Interviewer: The target is a universal stress protein from Actinomycetes: MIVTGVDASPASLDALRWASRQAELTGAELRAVSAWRLPSFGYPVEYVDENIEGAVGEELERAVREALGREPRVPVTKVVVQGHPAPVLVEQSEGAELLVVGSHGRGAFAGMLLGSVSAHCVHHARCPVVVVRHPAAGPAA

The starting binder is an antibody Fv: VH: QVQLVQSGAEVKKPGASVKVSCKAFGYDFTLRPIHWVRQAPGQGLEWVGWIRPGNGATKYAQKFQGRVTMTRDTSISTAYMELSRLRSDDTAVYYCARRSNVYTSHALDVWGQGTMVTVSS VL: DIQMTQSPSSVSASVGDRVTIACRASQDIDNYLNWYQQRPGKAPQLLIYAARNLYSGVPSRFSGSGSGTDFTLTINSLQPEDFATYYCQQSKNFILTFGGGTKLEIK

How does it sit?

Designer: Every complex here is modelled, and every binding outcome is predicted rather than measured. Numbering is sequential along each chain, with H: and L: marking the heavy and light chains and target residues left unprefixed.

In CDR-H3, H:Asn101 and H:Tyr103 form backbone hydrogen bonds with a target strand, at Val80 and Lys78 respectively. Along an acidic helical stretch, salt bridges join H:Arg52 to Asp49 and Glu53, H:Lys59 to Glu50, and H:Arg99 to Glu53. This design is our first template, the best so far on which each trial builds.

Interviewer: Is H:tyrosine 103 to lysine harmful or helpful?

Designer: Harmful, by prediction. The tyrosine rests against Gly57 and Val80, while the lysine variant cannot be placed reliably. A flexible, charged chain probably covers that patch less well than a ring.

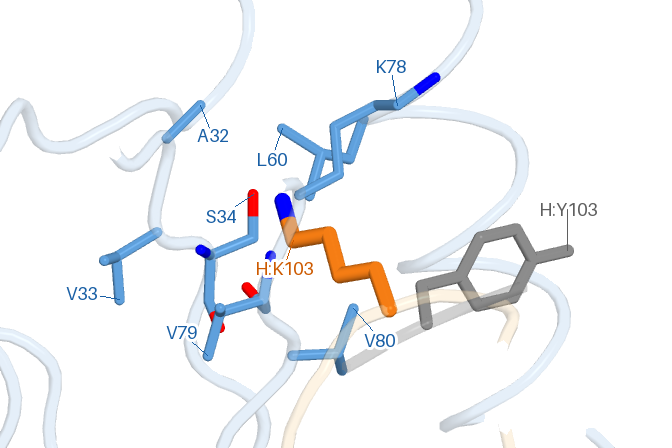
H:tyrosine 103 to lysine on the template's pose, with the old side chain gray, the new orange, and target residues including Lys78 and Val80 blue. Only one of the repeated predictions is pictured each time, with dashes for its possible hydrogen bonds; some don't hold up in repeat predictions, and the text doesn't count them.

Interviewer: Say what H:arginine 52 to histidine does to the interaction.

Designer: It is predicted to loosen it. Besides its salt bridges, the arginine lies against Trp36 and hydrogen-bonds to Gln82. The variant has no dependable pose, perhaps because histidine is shorter and mostly uncharged.

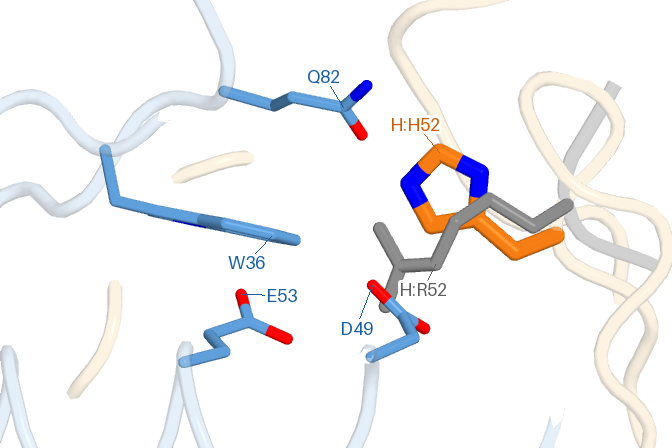
H:arginine 52 to histidine, with Trp36, Asp49, Glu53 and Gln82.

Interviewer: True or false: changing H:threonine 30 to aspartate, H:tyrosine 103 to phenylalanine and H:threonine 104 to isoleucine leaves binding about equal.

Designer: False; predicted binding is worse. H:Thr30 only grazes Gln82, as H:Thr104 does Glu61, while H:Tyr103 is more engaged. With the new contacts uncertain, no single change can be blamed.

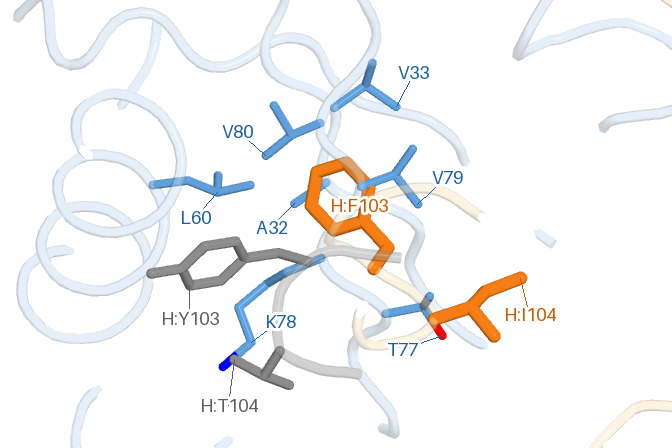
H:tyrosine 103 to phenylalanine and H:threonine 104 to isoleucine on the template's pose, with Thr77 through Val80.

Interviewer: Evaluate H:leucine 31 to phenylalanine, H:alanine 57 to lysine and H:asparagine 101 to leucine: better, worse or equivalent?

Designer: A worse binder, as modelled. In the template, H:Leu31 meets Gln82, H:Ala57 meets Val45, and H:Asn101 meets Val79 and Val81. Lysine may fit poorly beside nonpolar Val45, but the variant's placement is unresolved.

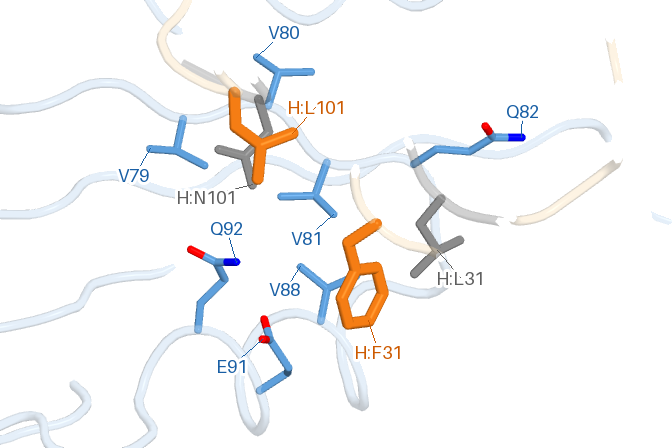
H:asparagine 101 to leucine and H:leucine 31 to phenylalanine, with Val79 through Gln82, Val88 and Glu91.

Interviewer: How does H:glycine 54 to glutamate affect recognition?

Designer: Predicted recognition improves. Glycine makes no lasting contact, whereas glutamate reaches Leu38 and hydrogen-bonds to Gln82. That added reach probably explains the gain, and this variant becomes the template.

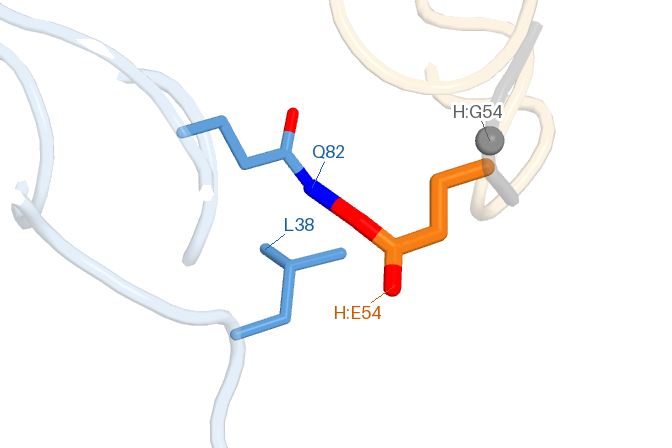
H:glycine 54 to glutamate, with Leu38 and Gln82.

Interviewer: Are H:leucine 31 to phenylalanine, H:tyrosine 103 to tryptophan and L:tyrosine 55 to glutamine together harmful or helpful?

Designer: Neither; the prediction is roughly neutral, so the template stays. H:Phe31 trades Gln82 for Val81, Pro87 and Glu91. H:Trp103 extends over Glu53 and Gly54 and hydrogen-bonds to the Gly57 backbone. Neither L:Tyr55 nor L:Gln55 engages the target steadily, and H:Glu54 loses Leu38. Broader contact need not mean a gain.

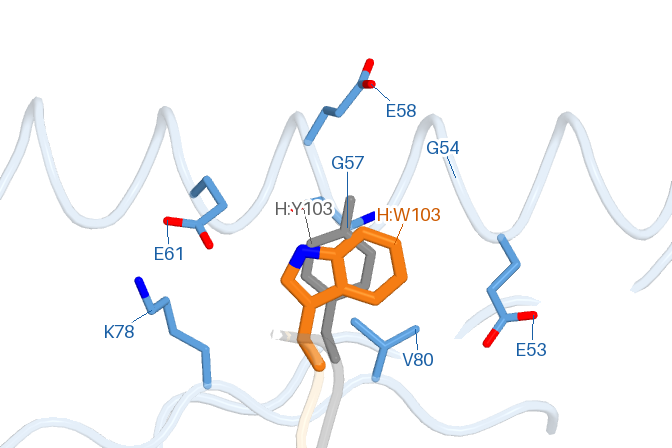
H:tyrosine 103 to tryptophan, with Glu53, Gly54, Gly57, Glu61 and Val80.

Interviewer: Say what happens with H:leucine 31 to phenylalanine, H:arginine 52 to phenylalanine, H:glycine 56 to glutamate and H:tyrosine 103 to leucine.

Designer: The modelled interaction loosens greatly, and no clear pose emerges. Phenylalanine cannot form the salt bridges of H:Arg52, leucine lacks the ring of H:Tyr103, and glutamate adds charge where H:Gly56 brushes Val45. Any of the changes could contribute.

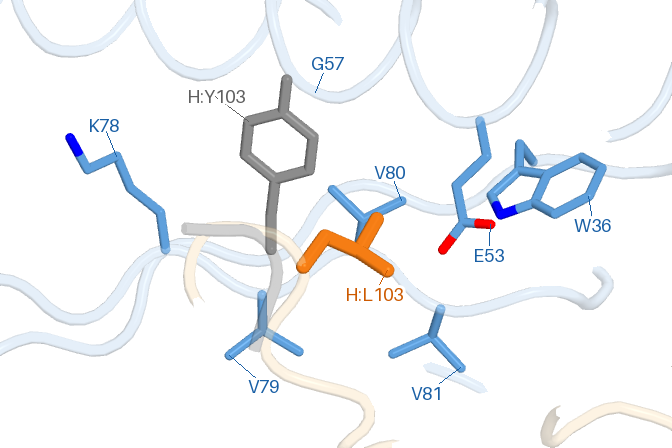
H:tyrosine 103 to leucine on the template's pose, with Gly57, Lys78 and Val80.

Interviewer: True or false: binding is about equal after H:threonine 30 to glycine, H:asparagine 55 to glutamine, H:asparagine 101 to aspartate and L:tyrosine 32 to serine.

Designer: False; it is predicted to be far worse. In the template, H:Asn55 sits against Leu38 and Val45, and L:Tyr32 hydrogen-bonds to Glu61. Serine may fall short of Glu61, and aspartate would put charge beside Val79 and Val81, but without a trustworthy pose these remain guesses.

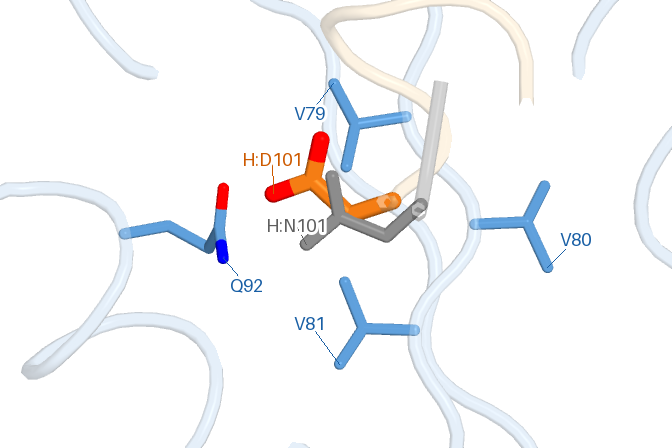
H:asparagine 101 to aspartate on the template's pose, with Val79, Val80, Val81 and Gln92.

Interviewer: Evaluate H:leucine 31 to phenylalanine, H:arginine 52 to tyrosine, H:valine 102 to asparagine and L:phenylalanine 94 to tyrosine.

Designer: A far worse binder, by prediction. The template's H:Val102 touches Thr77, and L:Phe94 touches Glu53 and Gly54. The new contacts are unknown, though the histidine trial makes losing H:Arg52 a likely suspect.

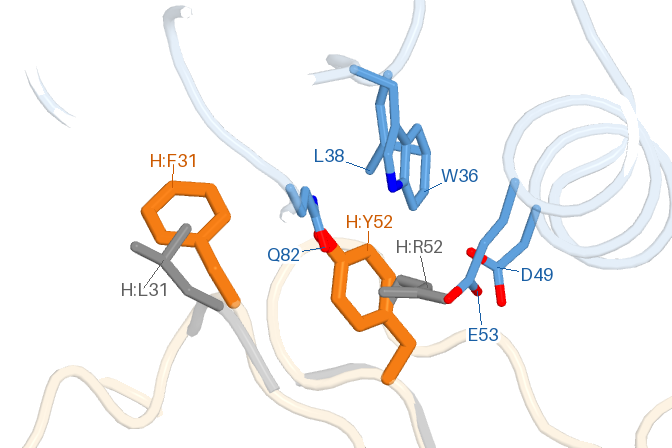
H:arginine 52 to tyrosine and H:leucine 31 to phenylalanine on the template's pose, with Trp36, Asp49, Glu53 and Gln82.

Interviewer: Help me understand recognition after H:glutamate 54 to glycine, H:asparagine 55 to lysine, H:asparagine 101 to leucine and L:phenylalanine 94 to tyrosine.

Designer: Predicted recognition suffers badly. This removes the side chain that reaches Leu38 and Gln82, and would place lysine by nonpolar Leu38 and Val45. The variant has no settled pose, and the effects cannot be separated.

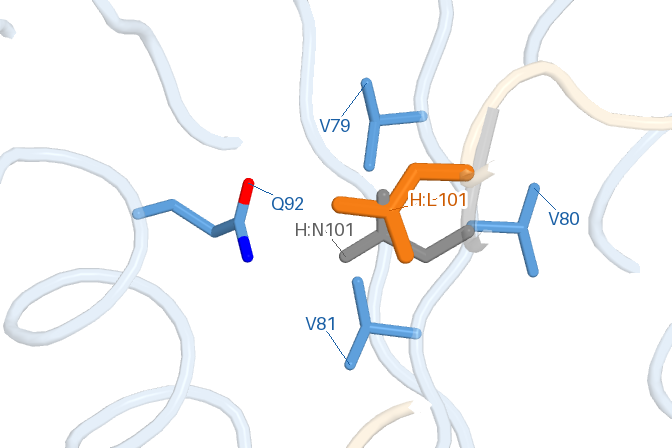
H:asparagine 101 to leucine, with Val79, Val80, Val81 and Gln92.

Interviewer: Harmful or helpful: H:leucine 31 to phenylalanine, L:phenylalanine 94 to tyrosine and L:isoleucine 95 to proline?

Designer: Harmful in the prediction, with the pose uncertain. L:Ile95 has no stable contact to lose, so proline might instead distort the loop facing Glu53. The contacts themselves offer no explanation.

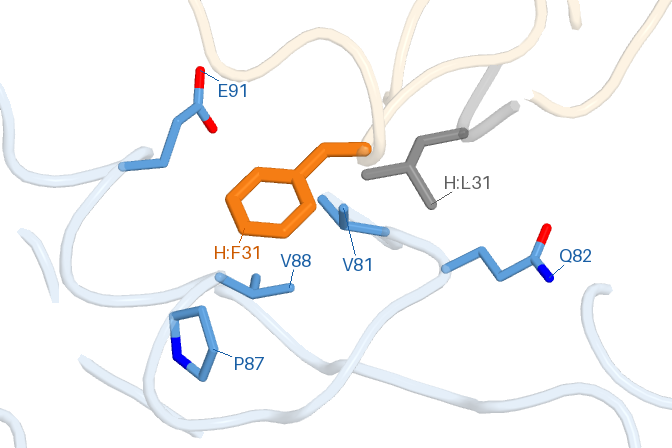
H:leucine 31 to phenylalanine, with Val81, Gln82, Pro87, Val88 and Glu91.

Interviewer: Say what H:arginine 52 to lysine does.

Designer: It sharply loosens the predicted interaction. Lysine keeps the charge yet yields no convincing pose. Arginine's broad, flat guanidinium group may be needed to span Asp49 and Glu53 beside Trp36.

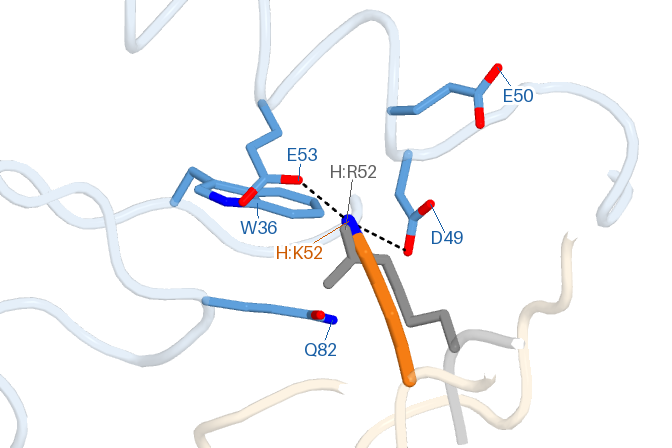
H:arginine 52 to lysine, with Trp36, Asp49, Glu50, Glu53 and Gln82.

Interviewer: True or false: H:aspartate 28 to threonine, H:leucine 31 to phenylalanine, H:asparagine 55 to serine and H:tyrosine 103 to tryptophan leave binding about equal.

Designer: False; predicted binding is far better, and this becomes the template. H:Asp28 has no steady partner, but H:Thr28 hydrogen-bonds to Glu91 through backbone and side chain, perhaps also relieving charge repulsion. H:Phe31 leaves Gln82 for Val81, Pro87, Val88 and Glu91. H:Ser55 exchanges Leu38 and Val45 for a hydrogen bond to Asp49. H:Trp103 spreads onto Glu53 and Gly54 and hydrogen-bonds to Glu61. Meanwhile, H:Arg52 and H:Glu54 lose their bonds to Gln82, and H:Glu54 leaves Leu38.

Both aromatic changes also appear in the neutral trial, so H:Thr28 or H:Ser55 may make the difference, possibly together with them.

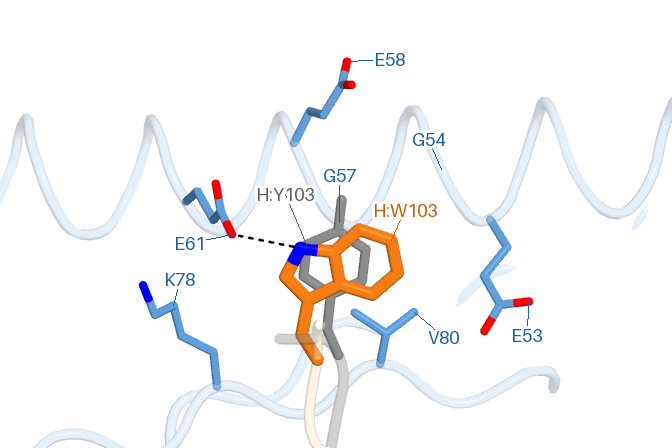
H:tyrosine 103 to tryptophan, with Glu53, Gly57, Glu61, Lys78 and Val80.

Interviewer: Evaluate H:phenylalanine 31 to leucine, H:arginine 99 to lysine and H:asparagine 101 to glycine.

Designer: A far worse binder, as computed, with no reliable placement. Leucine may cover less around Pro87, lysine may pair less well with Glu53, and glycine may slacken the backbone bonded to Val80. The trial isolates none of these.

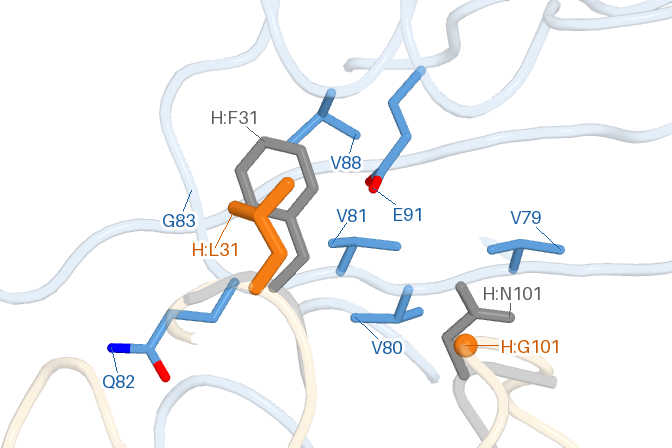
H:phenylalanine 31 to leucine and H:asparagine 101 to glycine, with Val79 through Gly83, Val88 and Glu91.

Interviewer: How does recognition respond to H:valine 102 to asparagine, H:histidine 106 to arginine and L:phenylalanine 94 to tyrosine?

Designer: It is predicted to improve, and these changes are kept. L:Tyr94 retains the ring's contact with Glu50 and Glu53 and adds a hydrogen bond to Glu53. H:Asn102 only skims Thr77 and Lys78, where valine rests on Thr77, and H:Arg106 loses histidine's faint contact with Glu53. The new hydroxyl is a plausible contributor, as is added positive charge near an acidic surface, but neither is tested alone.

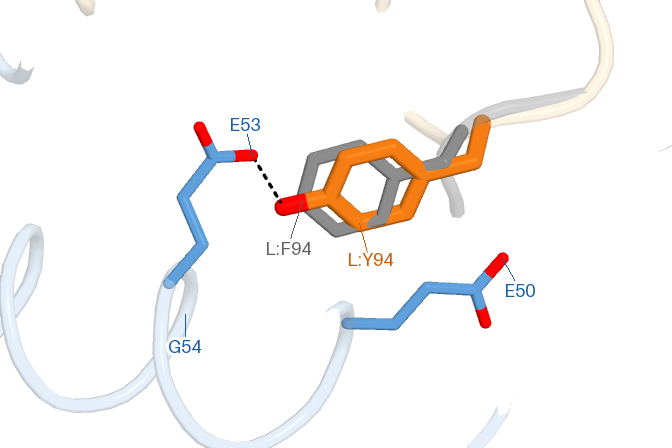
L:phenylalanine 94 to tyrosine, with Glu50, Glu53 and Gly54.

Interviewer: Which design is best overall?

Designer: This last one, predicted to bind far better than the start: VH: QVQLVQSGAEVKKPGASVKVSCKAFGYTFTFRPIHWVRQAPGQGLEWVGWIRPESGATKYAQKFQGRVTMTRDTSISTAYMELSRLRSDDTAVYYCARRSNNWTSRALDVWGQGTMVTVSS VL: DIQMTQSPSSVSASVGDRVTIACRASQDIDNYLNWYQQRPGKAPQLLIYAARNLYSGVPSRFSGSGSGTDFTLTINSLQPEDFATYYCQQSKNYILTFGGGTKLEIK

Its interface is modelled with confidence, and it carries forward H:Thr28, H:Phe31, H:Glu54, H:Ser55, H:Asn102, H:Trp103, H:Arg106 and L:Tyr94.

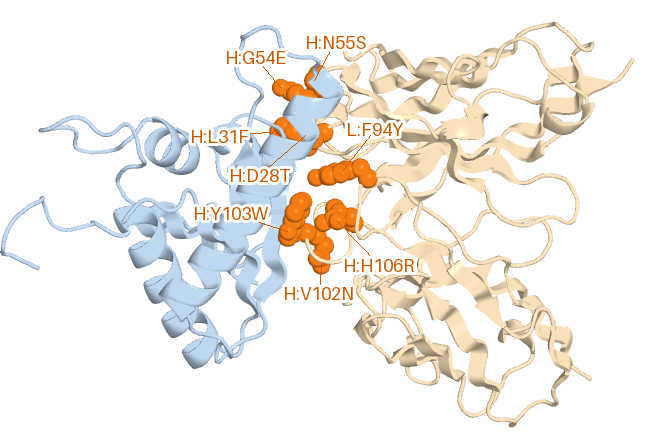
The final complex, with the target pale blue, the binder pale orange, and side chains that differ from the start as orange spheres.

Interviewer: What does this target want from a binder?

Designer: The predictions favor positive side chains along the acidic stretch: H:Arg52 at Asp49 and Glu53, H:Lys59 at Glu46 and Glu50, and H:Arg99 at Glu53. They favor backbone pairing from H:Asn101 and H:Trp103 to Val80 and Lys78, with the tryptophan spanning strand and helix. Around that core, they favor the ring of H:Phe31 on the Val81, Pro87 and Val88 patch, H:Glu54 reaching Gln82, and hydroxyls from H:Thr28 to Glu91 and L:Tyr94 to Glu53.

They argue against replacing H:Arg52, even with lysine, and against a nonaromatic residue at H:103. Replacing H:Asn101 also looks risky, though that evidence comes only from combined changes.